Designing a minibinder against a Hyphomicrobiales STAS/SEC14 domain protein

The binder covers a largely hydrophobic surface on a STAS/SEC14 domain-containing protein from Hyphomicrobiales. Helices, strands and loops all contribute to the site, with charged side chains alongside the aromatic and aliphatic ones.

Target sequence: MVSLDIGADAILTLRYLPPYLDSDERAYLDALARIGERAEPYVLLTIFGGRRALSQAGEREQALWFKATKARLSQFCQACAIIRPDADEKTAEIFRRLWPFPIIAGREEEAGRAFLLQHQAAVP

Starting binder: QSIYEKLEKLFEEAMEYLSSHGYELDSDPFLEYASFAMIGGISEESAERLMREIEKELKEFKKKQ

Backbone model:
Amino acid sequence: MVSLDIGADAILTLRYLPPYLDSDERAYLDALARIGERAEPYVLLTIFGGRRALSQAGEREQALWFKATKARLSQFCQACAIIRPDADEKTAEIFRRLWPFPIIAGREEEAGRAFLLQHQAAVP
Amino acid sequence: QSIYEKLEKLFEEAMEYLSSHGYELDSDPFLEYASFAMIGGISEESAERLMREIEKELKEFKKKQ
Repeated sequence: MVSLDIGADAILTLRYLPPYLDSDERAYLDALARIGERAEPYVLLTIFGGRRALSQAGEREQALWFKATKARLSQFCQACAIIRPDADEKTAEIFRRLWPFPIIAGREEEAGRAFLLQHQAAVP
Repeated sequence: QSIYEKLEKLFEEAMEYLSSHGYELDSDPFLEYASFAMIGGISEESAERLMREIEKELKEFKKKQ
């Protein structure tokens, strides 16, 4: 199951969770495309159930998306949290070397939400 | 040492080398590695290819010194 939505806390939330469907890879890549098209500030929460491999074509499309959107994400993404069962500090360190926004990675959704709320600018 | 551990070590060494020389860290192999870190999965074939691409980038970069 894949979903992309903004809840009451104004956190853009991507979920890629069991039960997994054959259509989920396309839905995930389409959700990434919609995130990359945003042209206003947001904070991003990504939640993965883990142990789901992309096809090689899907791996390549995801990589191309990161390349194509690096500048736009750097401009509009104010913070990102990466949540999955095997995420740790090394996950976050990879992203911090490549993107300028604050990043947390871990296993607990609530920790990710708390981090994002701290970095979600209260625009006057 | 697994292929994934070798790739992780190579990525960190390459990123440290490039950053210590003041170079931009935005080439395709480094962004591709980050894409796999987000979803938490990379195939063995992609890991082997990515190792070769990162090694090539480092070699080319060192030649420009």

The 65-residue binder lays its second helix across the site, with the first and third helices making flanking contacts. All structures and outcomes here are computed predictions, not measurements, and real binding may differ.

The first candidate, F11Y, gives a large predicted gain and becomes the best design so far. Either ring on the first helix rests against target I94. The added hydroxyl has no evident partner, so the contacts leave the gain unexplained.

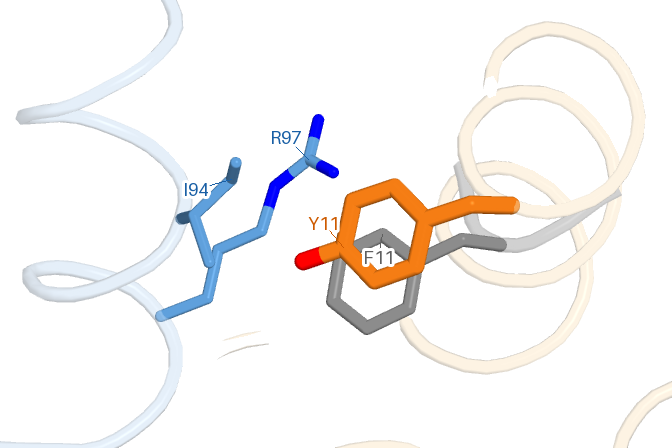
F11Y with target I94 and R97, showing the old side chain in gray, the new in orange and the target's residues in blue. Throughout, dashed lines are the polar contacts of just the one model drawn; the text follows the consensus of the predictions, so the two can differ.

With Y33G+F36N+E45D, the modelled interface deteriorates sharply, and the binder cannot be placed reliably. The second-helix rings had covered target I94 and E59, while binder E45 hydrogen-bonded to target Q56. Lost packing and a helix loosened by glycine are plausible causes.

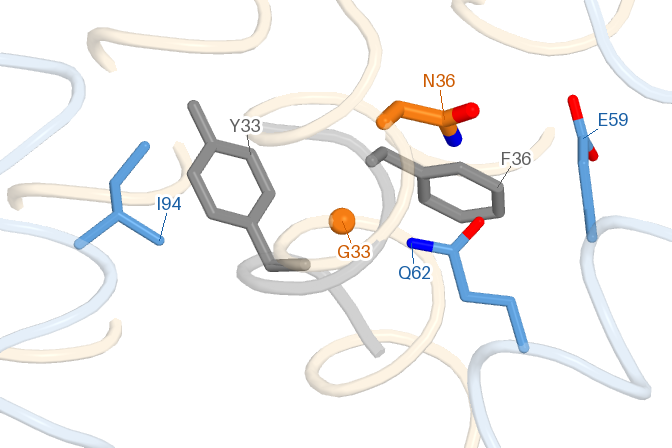
Y33G and F36N with target E59, Q62 and I94.

Y33V+A34K lowers computed binding. Valine gives up the tyrosine's contact with target I94, and lysine lies among target F66, I94, F95 and L98. Burying a charge there is probably costly, though either swap could be responsible.

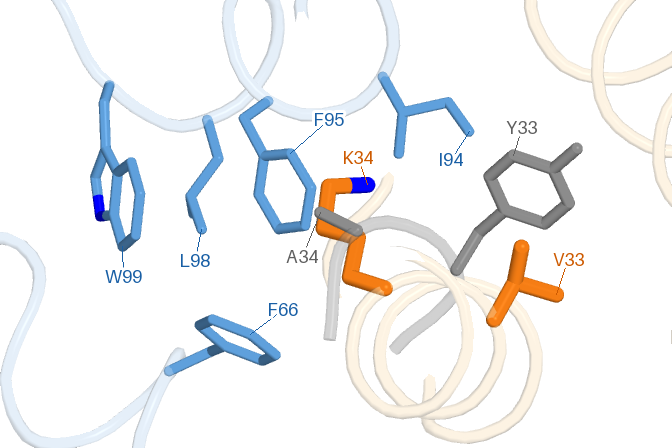
Y33V and A34K with target F66, I94, F95, L98 and W99.

A37E+E45Q leaves computed binding about level. Binder E37 keeps the backbone hydrogen bond to target R84, adding a salt bridge to it and a hydrogen bond to target T91. Binder Q45 still bonds to target Q56. The cost of desolvating glutamate may offset the additions.

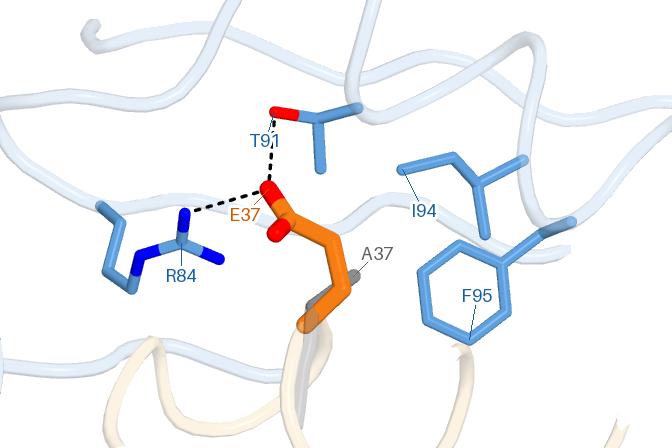
A37E with target R84, T91, I94 and F95.

S46R, in the third helix, makes no appreciable predicted difference. A hydrogen bond to target E59 becomes a salt bridge, and arginine also reaches the backbone of target L54. Elsewhere binder D28 loses its salt bridge to target K67, perhaps cancelling any benefit.

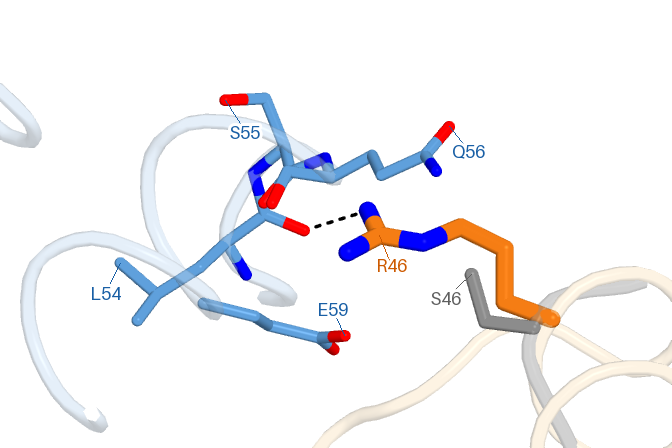
S46R with target L54, S55, Q56 and E59, the old binder overlaid on the new pose.

L31V+I42Y brings a predicted loss. The second-helix leucine spanned target K67, K70, L98 and W99, whereas valine reaches only K67. The loop tyrosine merely grazes target A53, which probably does little to replace that coverage.

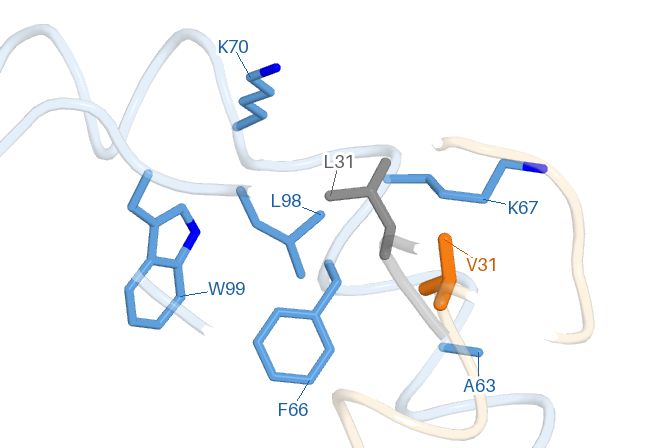
L31V with target K67, K70, L98 and W99.

After I39L, computed binding is essentially unchanged. Both isomers, at the end of the second helix, touch target Y16, Y28, F48 and L54, suggesting that this pocket accepts either shape.

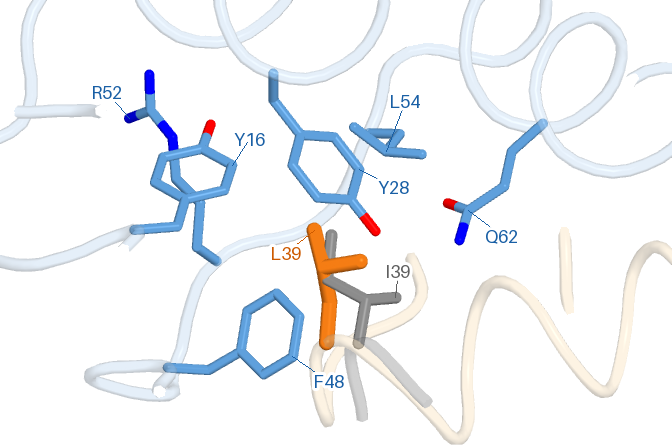
I39L with target Y16, Y28, F48 and L54.

S35Y sends computed binding steeply down. In the middle of the second helix, tyrosine contacts target E59, Q62 and F66, but serine's backbone hydrogen bond to Q62 disappears. The ring may be too bulky to let the helix sit closely.

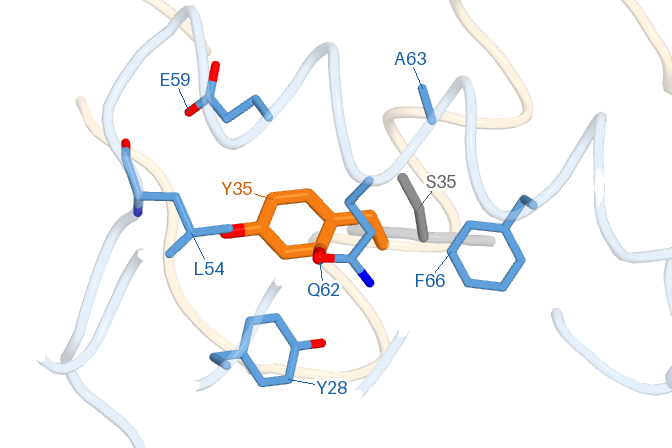
S35Y with target E59, Q62 and F66.

M15E+L25Q+I42L produces a large predicted loss. Glutamate adds a salt bridge to target R97, which methionine already touched, while both loop positions remain marginal contacts. Making binder positions 15 and 25 polar may weaken hydrophobic packing near target L98 or within the binder.

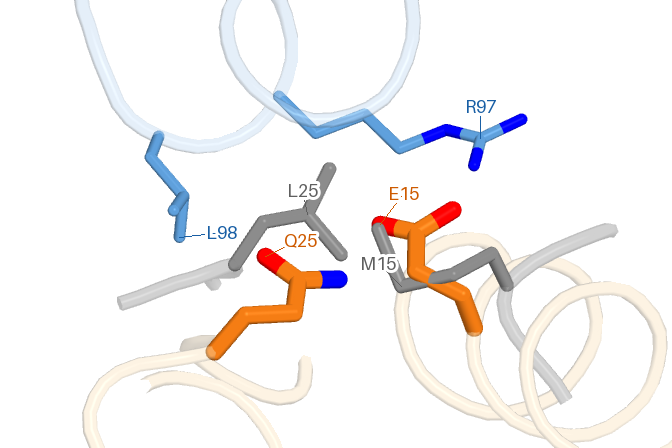
M15E and L25Q with target R97 and L98.

For A34Q+S35W+I39S, the modelled interface deteriorates greatly. Glutamine hydrogen-bonds to target W99 and tryptophan reaches target Y28 and L32, but serine retains only target F48 from isoleucine's pocket. Crowding at two formerly small positions and underfilling the pocket could both contribute.

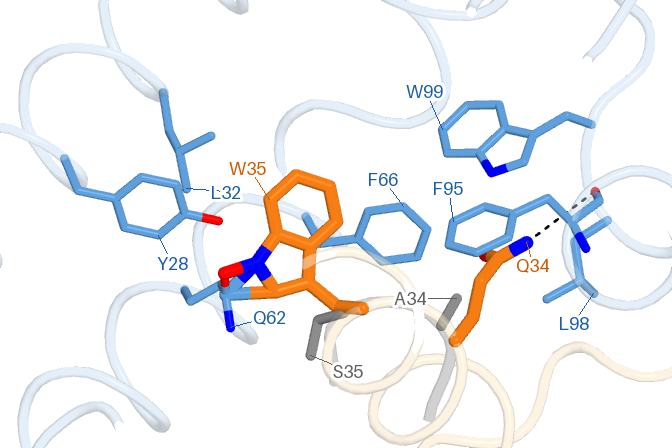
A34Q and S35W with target Y28, L32, F66, F95 and W99.

Computed binding goes down with E8T+E12H. These first-helix glutamates formed salt bridges with target K90 and R97, respectively, and neither replacement holds a lasting contact. This basic edge appears to favor acidic partners.

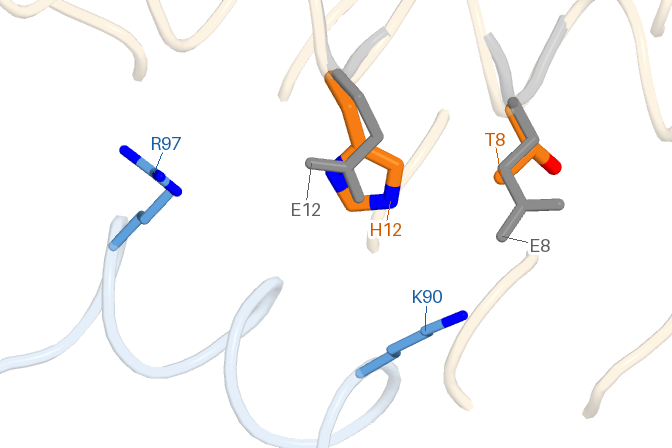
E8T and E12H with target K90 and R97.

G40E is a predicted loss. The glycine, just past the second helix, lay at the fringe of target R84; glutamate only skims the target loop from G50 to A53. The turn may need glycine's backbone freedom, although the contacts do not establish this.

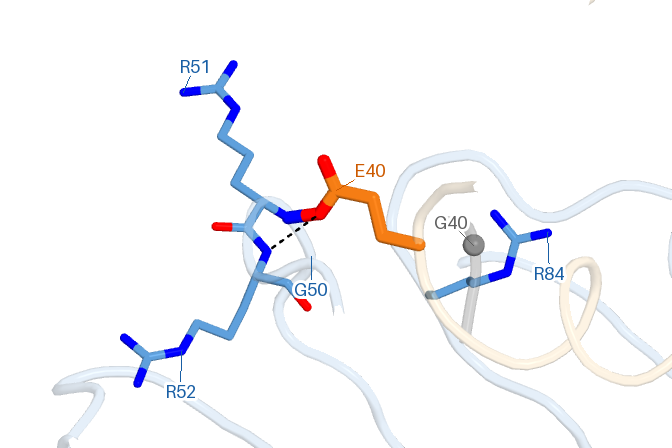
G40E with target G50, R51, R52 and R84.

With S35T+G41A, the modelled interface improves, and both swaps join F11Y in the best design so far. Threonine touches target E59 and Q62 but gives up the backbone hydrogen bond, so that bond is dispensable here. Alanine meets target R51, R52 and A53, where glycine had no stable contact. This loop packing is a plausible source of the gain, but neither swap is tested alone.

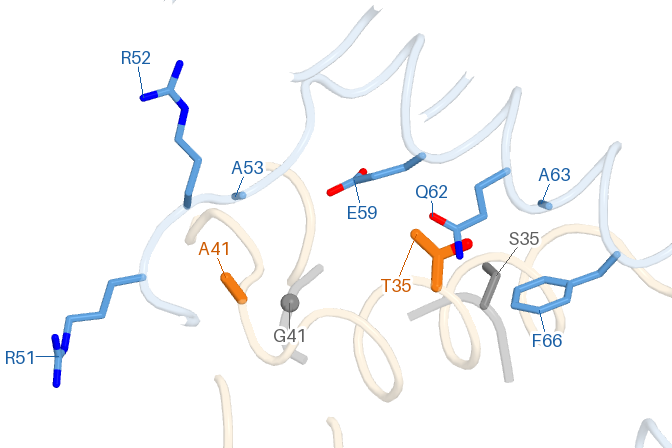
S35T and G41A with target R51, R52, A53, E59 and Q62.

P29L+I39T+S46R raises computed binding, and all three swaps enter the best design so far. Binder L29, like the proline, makes no persistent contact; T39 keeps target Y28 and F48 but loses L54; R46 forms a salt bridge with target E59. Meanwhile binder F30 settles against target I94, R97 and L98. Since S46R alone was neutral earlier, removing proline may help by repositioning its neighbor, though the effects cannot be separated.

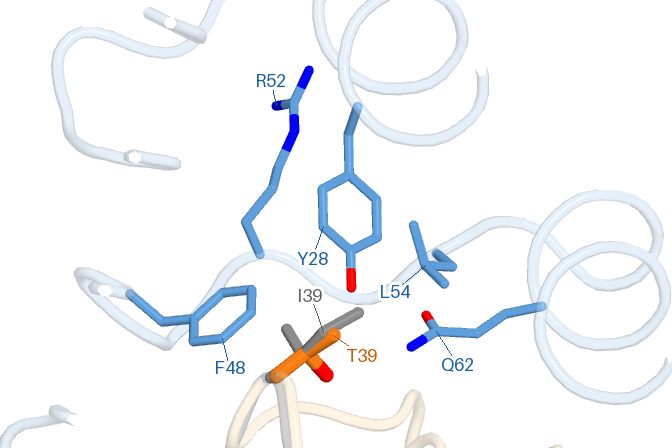
I39T with target Y28, F48 and L54.

The modelled interface deteriorates with I42S. Both loop side chains only brush target A53 and E59, so direct contacts offer no explanation. Isoleucine may instead support the binder's own fold.

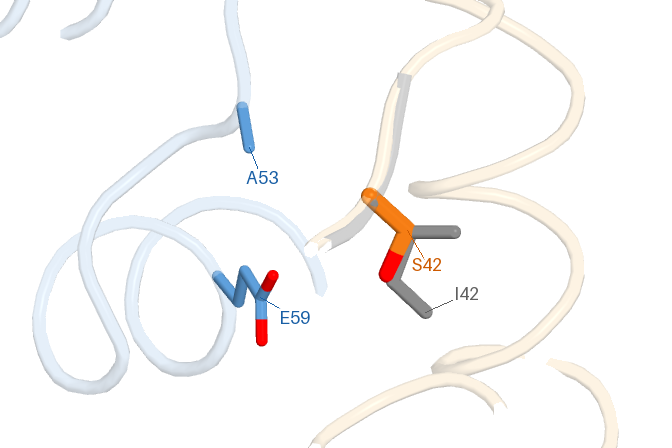
I42S with target A53 and E59.

S27E leaves computed binding about where it was. At the start of the second helix, glutamate gains a salt bridge to target K67 where serine had no regular partner. Competition from water may make this pair worth little.

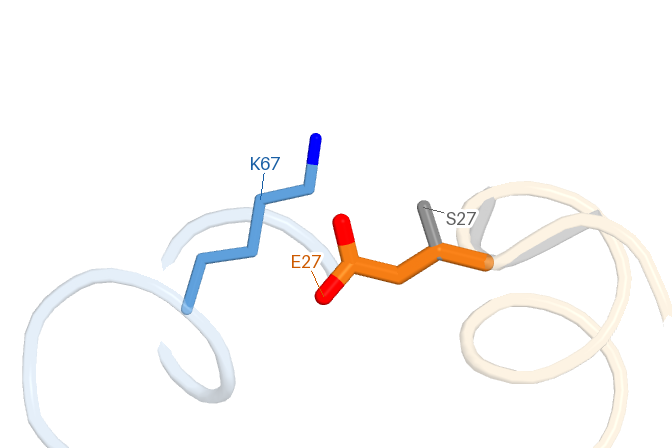
S27E with target K67.

S19D+S27E+R49E is neutral in the prediction. From previously unengaged positions, aspartate pairs with target R97, binder E27 touches target K67, and binder E49 just approaches target Q56. Extra peripheral charges seem to add little.

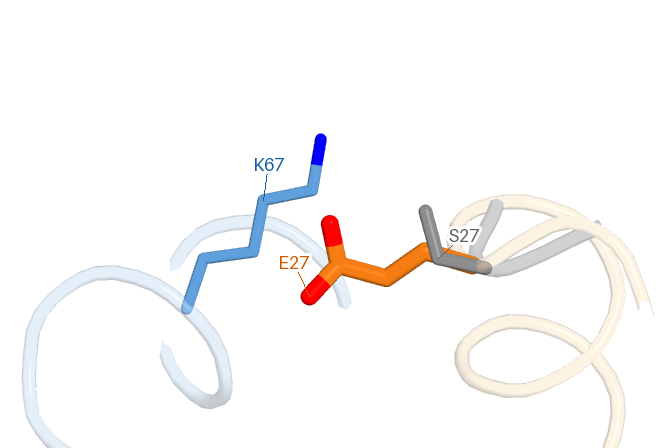
S27E, from the combined swaps, with target K67.

F30E takes computed binding down. The ring's contacts with target I94, R97 and L98 give way to a salt bridge with R97 alone, suggesting that hydrophobic coverage matters more here than charge pairing.

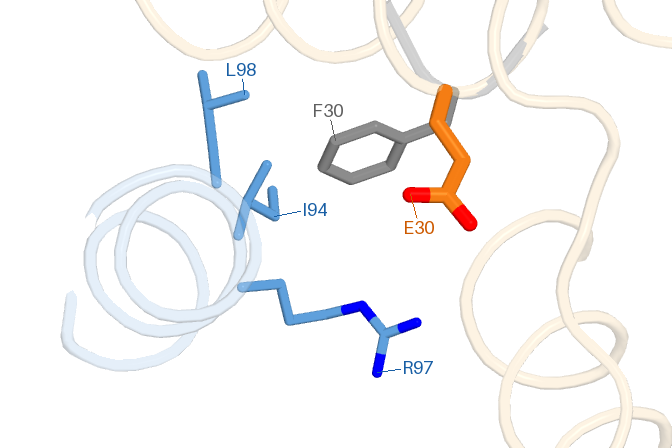
F30E with target I94, R97 and L98.

With K9E, computed binding holds steady. Neither side chain at this first-helix position engages the target consistently, which fits its tolerance of a charge reversal.

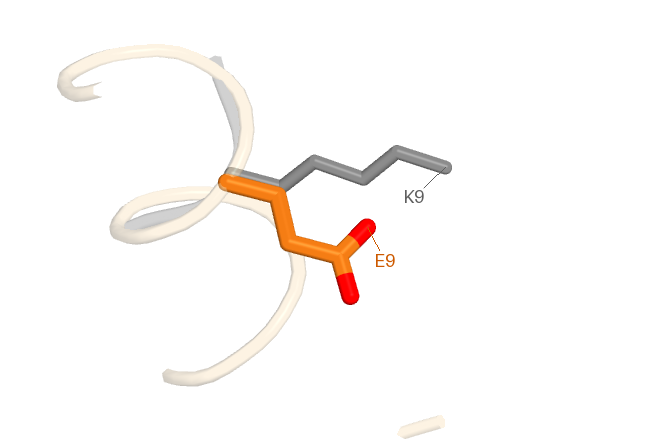
K9E, with no target residue near enough to draw.

The best design overall is the fourteenth candidate, carrying F11Y+P29L+S35T+I39T+G41A+S46R. It shows a large predicted gain over the start, with a confidently modelled interface.

Final binder: QSIYEKLEKLYEEAMEYLSSHGYELDSDLFLEYATFAMTGAISEERAERLMREIEKELKEFKKKQ

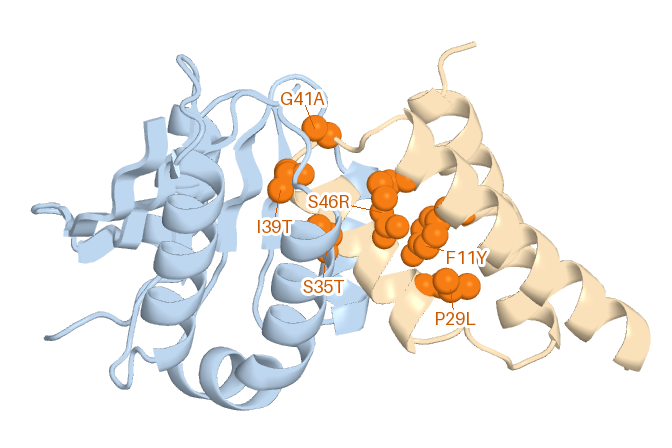
The final complex, with the target pale blue, the binder pale orange and side chains that differ from the start as orange spheres.

The predictions favor a binder whose second helix presents a broad hydrophobic face. Binder F30 and Y33 cover the region around target I94, L31 lies against target A63, F66 and K67, and M38, never varied, reaches target F48, F66, I82, F95 and W99. Between these, small side chains are preferred: alanine at 34 and serine or threonine at 35. Binder position 37 holds a backbone hydrogen bond to target R84 as either alanine or glutamate, while 39 accepts isoleucine, leucine or, in combination, threonine.

Around that core, the predictions favor binder Y11, a loop with G40, A41 and I42, first-helix acids facing target K90 and R97, and serine or arginine at 46 facing target E59. They argue against bulk at binder positions 34 and 35 and against replacing F30 or I42 with polar residues; combined swaps suggest similar care with binder M15, L25, L31, Y33 and F36. Added salt bridges alone bring no predicted gain, and should not come at the expense of hydrophobic packing.